The target was a type VI secretion protein from Burkholderiaceae, or possibly one domain of it. Its site was a long, mostly helical surface that mixed nonpolar patches with polar and acidic side chains.

Target sequence: MANDSTAANIGKAGEIESQSRDLSSLLDDQTRYTSALFAAIEATAATSPKVAVDLAALGQWVAERTSHFAFNGLNSIALASREVH

Starting sequence of the 78-residue minibinder: SIEEKIAELQEIKGRIPKKYDKLIEIMKELKEKFSKKKNGGNTKEEKKLIKKAAKLLKEVKDDLEEFKELLKEVIKEL

In silico complex, binder last:
Amino acid sequence: MANDSTAANIGKAGEIESQSRDLSSLLDDQTRYTSALFAAIEATAATSPKVAVDLAALGQWVAERTSHFAFNGLNSIALASREVH
Amino acid sequence: SIEEKIAELQEIKGRIPKKYDKLIEIMKELKEKFSKKKNGGNTKEEKKLIKKAAKLLKEVKDDLEEFKELLKEVIKEL
């Protein structure tokens, strides 16, 4: 079997890959939802600026939460990558 | 080298949150502009902001793909 150092690196590589996959899925979804939200904002601003305000506020709230989680996720992955090399 | 790839991961890590900050600023600006609007329609400035947001979203997606590809290279060296 692999030695303890090699086994630990394989375990960390698996965690990094899993975290990267989860983060990628989150950001892909967020990007797709945000694009749809801008399309809705553009469409509703023509007839109901009040609704467009609410959609922009929703977009701000979602982006702020996503940015917080994404930044922590990217930082964790980058630090883990440095530690294994 | 592997050290160069790790440095690139750190660089991309820094770029993505900055682009999200710009996206958040665009959302705030649109919210303000629409809250002052009495009638419908999109101004030239509002359309420009929406286009800028679309560009930022594409850049974030490209940065994430670059991050993922570099990470694959780093993991290969384990």

The binder laid two helices, joined by a loop, along this surface. The loop sat near target A46 and P49, and both ends of the chain lay near the target's C-terminus. Each design was made from, and compared with, the best one so far, called the template. All structures and binding effects described here were predicted, not measured.

## Design 1: P17A, L57Y, K61H, K68S

One would expect the P17A, L57Y, K61H and K68S variant to bind the target more weakly than the template. Binder P17 had rested on target F71, binder L57 on target T31, T34, S35 and F38, and binder K68 had hydrogen-bonded to target S24. Binder K61 had only grazed target D28. No reliable pose emerged, and no single change could be blamed.

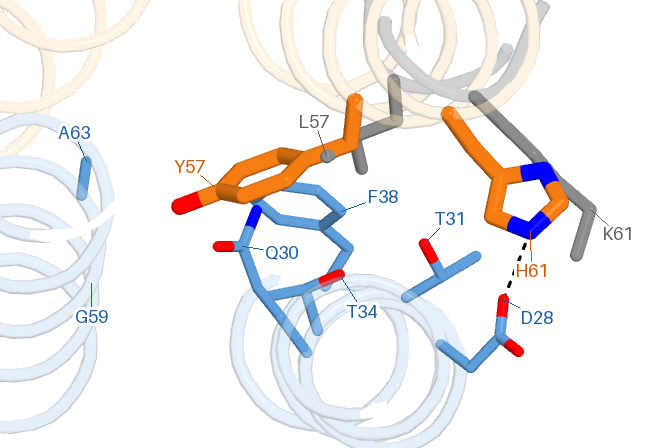
L57Y and K61H near target D28, T31, T34 and F38, with old side chains gray, new ones orange and target residues blue. Dashes in these pictures mark polar contacts in a single prediction; the text counts only contacts that most of the models share.

## Design 2: I24K

In the I24K variant, the predicted association with the target was weaker than in the template. The isoleucine had packed against target A63 and E64. Losing that branched, nonpolar surface may have mattered in this template, but the variant could not be placed with confidence.

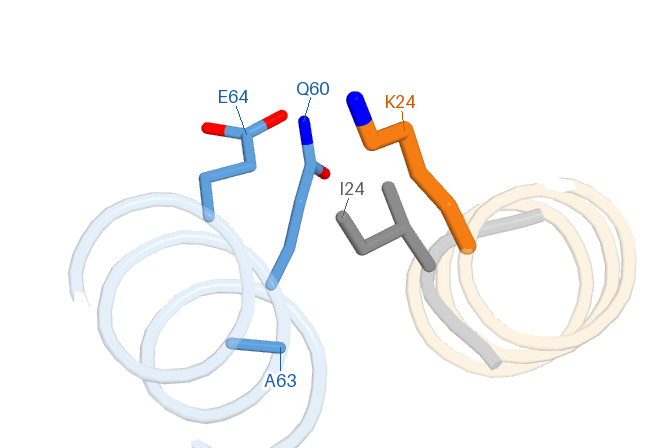
I24K, laid onto the template's pose, beside target Q60, A63 and E64.

## Design 3: F34W, G40F

With F34W and G40F, the binder likely ranked below the template. Binder F34 had nestled among target I41, A45 and A52, while binder G40 had skimmed the surface from the loop. The new pose was uncertain. Tryptophan may have been too large, or the loop may have needed glycine's flexibility.

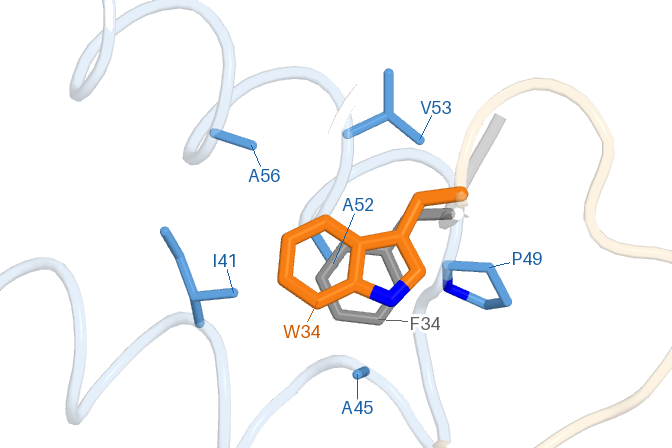
F34W among target I41, A45, A52 and V53.

## Design 4: K68E

Carrying K68E, the modelled complex appeared far less stable than the template's. The lysine had packed against target S24 and hydrogen-bonded to it. No dependable pose was found, but glutamate cannot donate such a bond, and its charge may have been repelled by target D28, one helical turn from that serine.

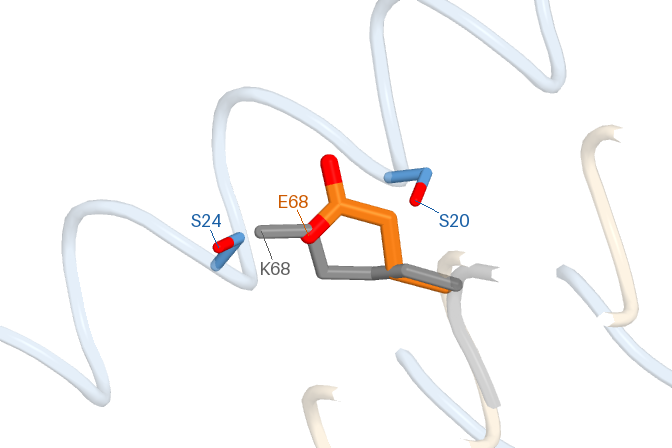
K68E, laid onto the template's pose, near target S20 and S24.

## Design 5: I2P, Y20Q, L64A, L71K

I2P, Y20Q, L64A and L71K, when placed in the template, left predicted binding about where it was. Binder position 2 lost its contact with target H85, but Q20 on the binder formed a hydrogen bond to target Q30. Binder A64 still reached target L27, and binder K71 lay against target I16 and S20. Gains and losses may have cancelled, and the starting design remained the template.

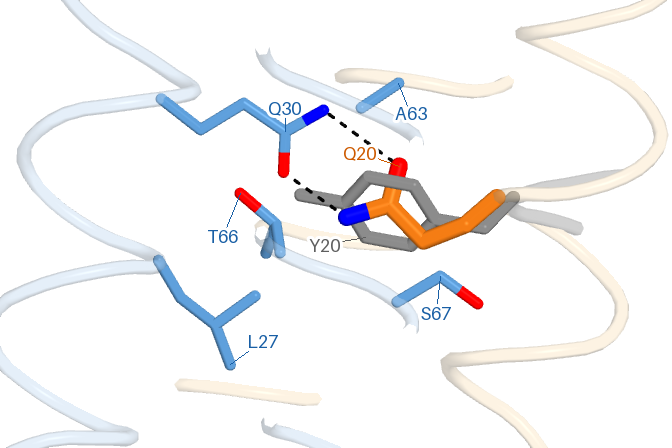
Y20Q with target Q30, A63, T66 and S67.

## Design 6: M27F

One would expect the M27F variant to bind the target far more tightly than the template. Methionine had touched target F38, G59 and Q60. Phenylalanine kept those contacts and also reached target T34, L37, I41, A56 and A63. Its broad, rigid ring probably filled a largely nonpolar hollow, where small glycine and alanine residues left room. This design became the template.

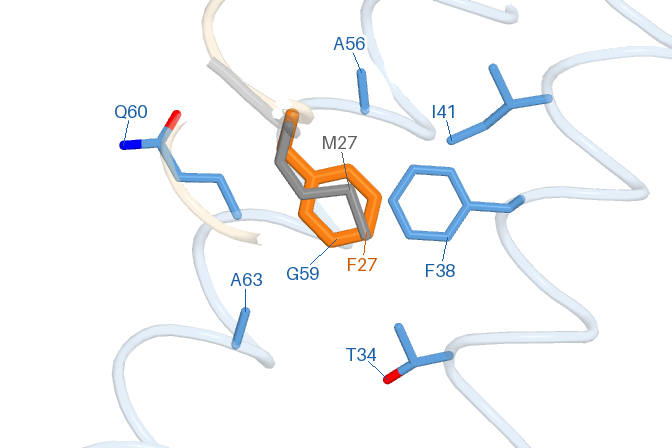
M27F among target T34, F38, I41, A56, G59, Q60 and A63.

## Design 7: G41P, L78A

In the G41P and L78A variant, computed binding was stronger than in the template. Binder G41 had made backbone hydrogen bonds with target A45 and A46. Proline gave these up, but binder G40 now bonded to the backbone of target A46, and binder N39 met target T47. Binder A78 kept target V84 while losing target A13 and H85. Proline may have steadied a useful loop shape, although neither change was tested alone. Both were carried forward.

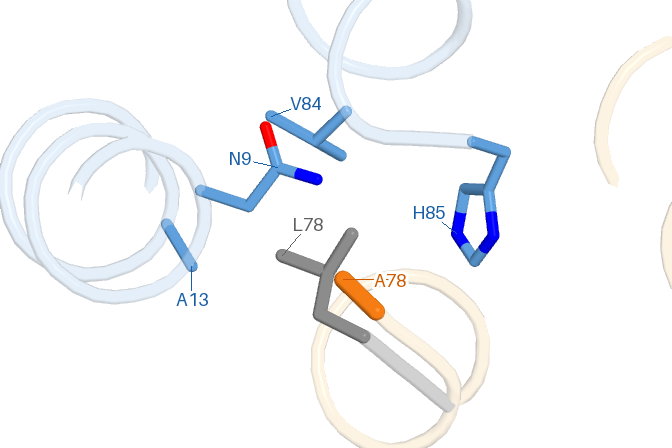
L78A near target A13, V84 and H85.

## Design 8: L9A, N39G, N42L, I75V

With L9A, N39G, N42L and I75V, the design likely ranked below the template as a binder. Binder N42 had hydrogen-bonded to the backbone of target E42, whereas leucine could only lean on that residue. Binder G39 lost target T47, binder A9 had no lasting contact, and binder V75 kept the isoleucine's partners. The missing hydrogen bond was a plausible but unproven cause.

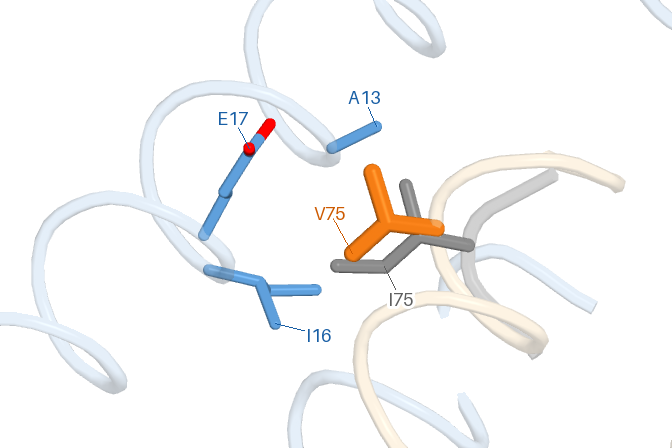
I75V beside target A13, I16 and E17.

## Design 9: L9S

Carrying L9S, the predicted complex appeared about as stable as the template's. Leucine had merely brushed target S81, and serine merely brushed target A78. The position seemed too peripheral for this loss of nonpolar surface to matter, and the change was not kept.

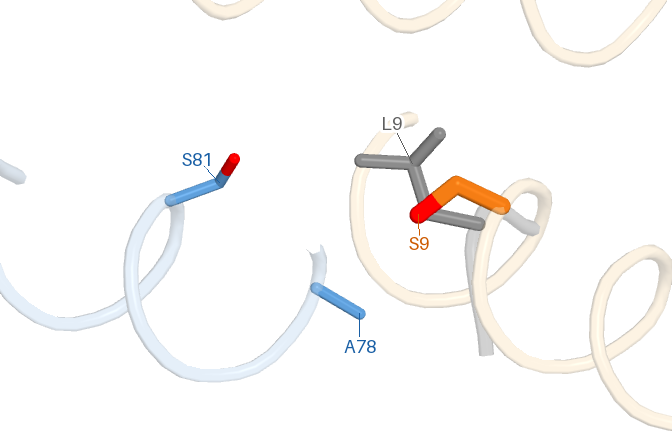
L9S near target A78 and S81.

## Design 10: I26Y, K31M, K38F, I75Y

I26Y, K31M, K38F and I75Y, when placed in the template, shifted predicted binding sharply for the worse. Binder Y26 lost the isoleucine's contact with target F38. Binder M31 still packed against target Q60 but lacked lysine's hydrogen bond to it. The binder's new F38 found no steady partner, and its Y75 reached only the same target residues as before. The added aromatic bulk apparently did not repay the lost interactions.

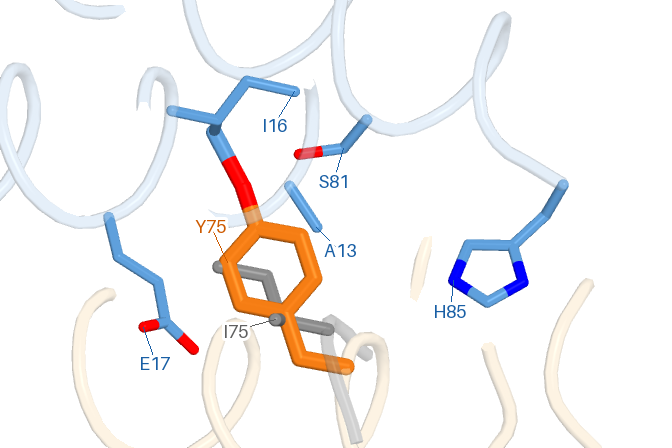
I75Y with target A13, I16, E17, S81 and H85.

## Design 11: P17A, F34Q

One would expect the P17A and F34Q variant to bind more weakly than the template. Binder A17 kept only a trace of proline's contact with target F71. Binder Q34 stayed against target A45, A52 and V53 but lost target I41, leaving a polar amide in a nonpolar patch. Either change could have been responsible.

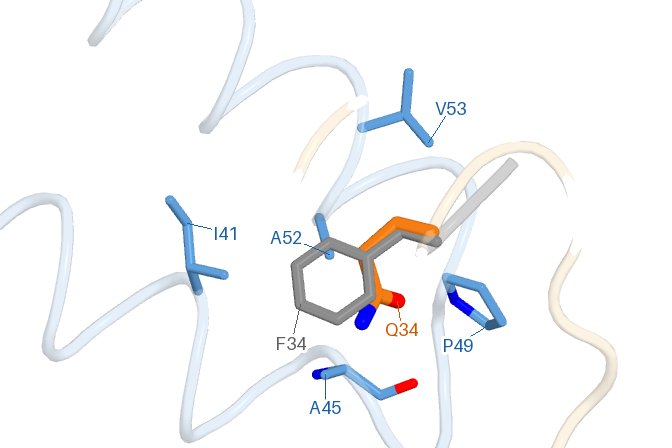
F34Q among target I41, A45, A52 and V53.

## Design 12: Y20F, I24K, L64I, I75V

In the Y20F, I24K, L64I and I75V variant, modelled binding was stronger than in the template. Binder F20 stayed on target T66 and S67, and binder K24 lay against target Q60 and E64, where its positive charge may have suited the glutamate. Binder I64 added target S24 and D28 to the existing contact with target L27, while binder V75 retained only target I16.

All four changes were carried forward, with none individually credited. Because I24K alone had been unfavorable in design 2, either its effect depended on its surroundings, which now included binder F27, or the other changes outweighed it.

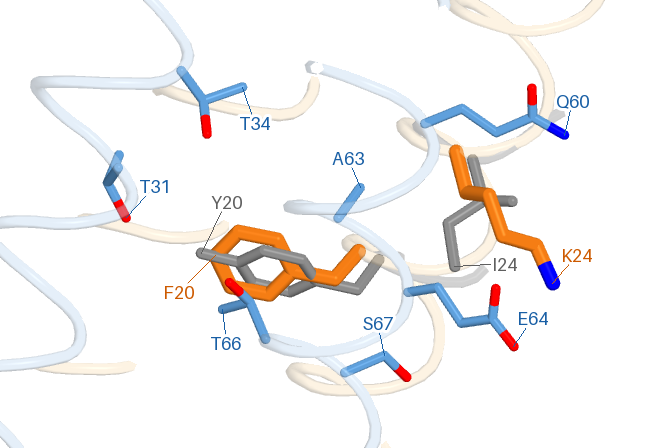
Y20F and I24K near target Q60, E64, T66 and S67.

## Design 13: I2P, K24R, I26L, L30K

With I2P, K24R, I26L and L30K, the binder likely ranked far below the template. Binder I26 and L30 had both packed against target F38, binder I2 against target H85, and binder K24 against target Q60 and E64. Placing a charge beside the target's F38 ring may have been costly, but the variant gave no trustworthy pose and the changes were not separated.

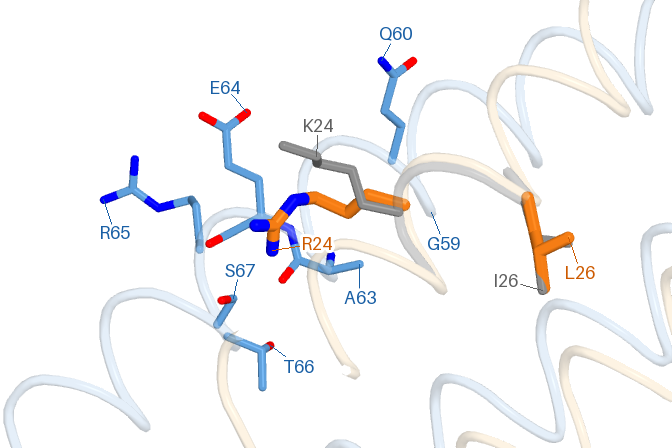
K24R and I26L, laid onto the template's pose, with target Q60, A63, E64 and S67.

## Design 14: K13N

Carrying K13N, the computed complex appeared about as stable as the template's. Lysine had touched target L74, N75 and A78, with a hydrogen bond to N75. The shorter asparagine reached only target L74, while binder Q10 picked up target A78. The hydrogen bond thus seemed dispensable, and the template stayed as it was.

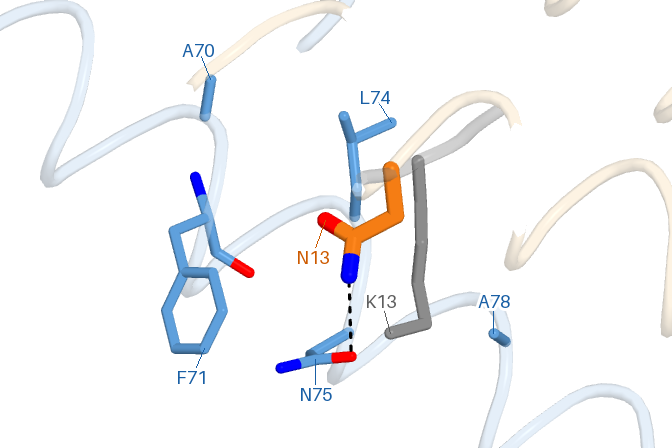
K13N beside target L74, N75 and A78.

## Design 15: P17I

P17I, when placed in the template, shifted predicted binding unfavorably. Proline had packed against target S67 and F71, and its backbone had hydrogen-bonded to that serine. Isoleucine met target A70 and F71 without the bond. Binder I2 and I6 also lost contacts with target H85 and R82, respectively, suggesting that the first helix had shifted.

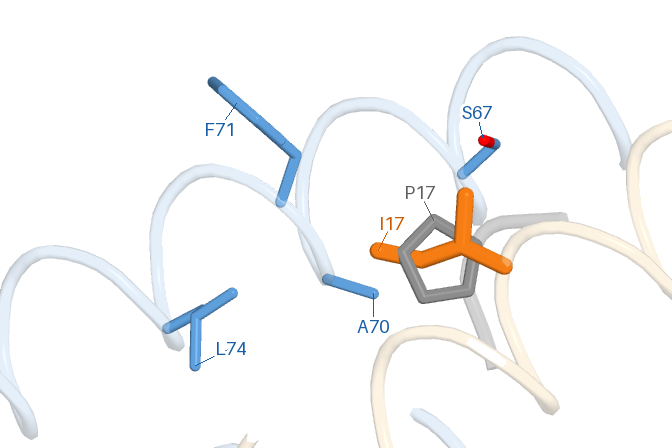
P17I near target S67, A70, F71 and L74.

## Design 16: I16V, P17W, F67Y, K68Q

One would expect the I16V, P17W, F67Y and K68Q variant to bind far more weakly than the template. Binder I16 and F67 had both covered target L74, but their replacements met target L27 and S24, respectively. Binder W17 hydrogen-bonded to target S67 yet left target F71, and binder Q68 scarcely reached target S24. Together, the changes seemed to draw the binder off the nonpolar patch at target F71, L74 and I77.

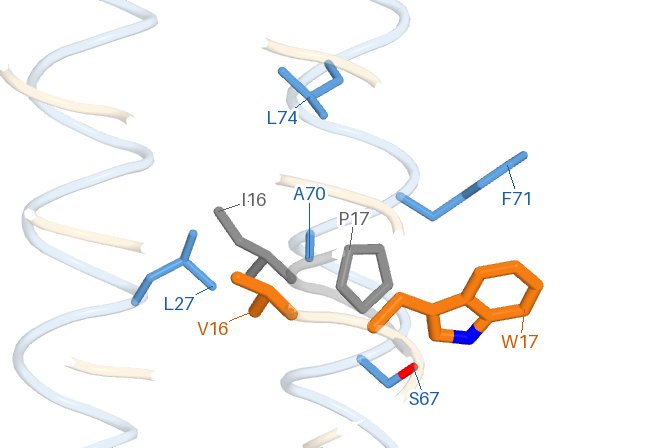
P17W and I16V with target L27, S67, F71 and L74.

## Design 17: N39G

In the N39G variant, predicted binding was about as strong as in the template. Asparagine had rested on target T47, whereas glycine only skimmed target A46 and P49. That contact appeared expendable, hinting that the setback in design 8 involved its other changes. N39G was not kept.

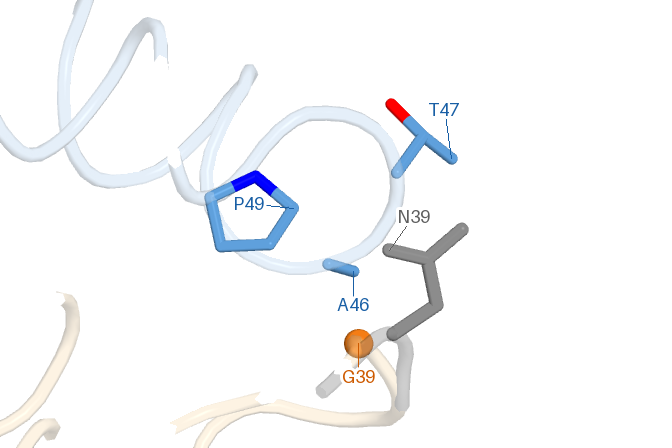
N39G near target A46, T47 and P49.

## The final design and the target's preferences

Design 12 was the best overall. It carried Y20F, I24K, M27F, G41P, L64I, I75V and L78A, had a confidently modelled interface, and was predicted to bind far better than the start.

Final sequence: SIEEKIAELQEIKGRIPKKFDKLKEIFKELKEKFSKKKNGPNTKEEKKLIKKAAKLLKEVKDDIEEFKELLKEVVKEA

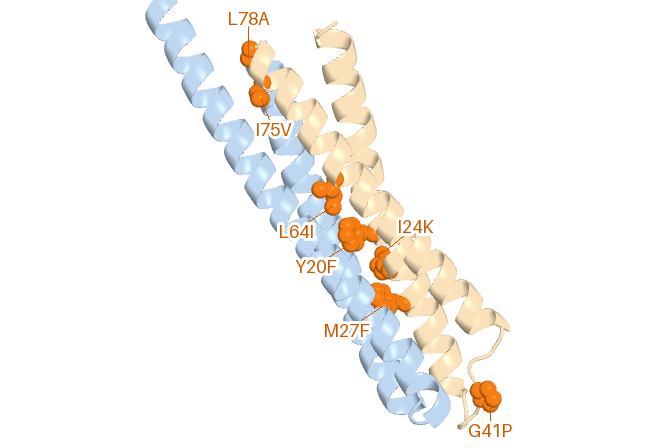
The final complex, with the target pale blue, the binder pale orange and side chains that differ from the start as orange spheres.

Above all, the predictions favored phenylalanine at binder position 27, in the hollow lined by target L37, F38, I41, A56 and G59. This was the only change shown to help on its own. Nonpolar binder residues L23, I26, L30, A53 and L57 surrounded target F38, and binder F34 extended that core toward target A45 and A52. At a second patch, binder I16, P17 and F67 covered target F71, L74 and I77, and every design that replaced this proline fared worse.

Beside the acidic stretch around target D28, the predictions favored lysine at binder position 68, and strongly disfavored glutamate. The best design also kept hydrogen bonds from binder K31 and N42 and a proline at loop position 41, though the evidence for these came only from combined changes. Binder positions 9, 13 and 39 tolerated smaller side chains. With the same caution about combined changes, the predictions argued against putting charged or polar groups into the nonpolar core, and against adding large aromatic side chains at positions that were already packed.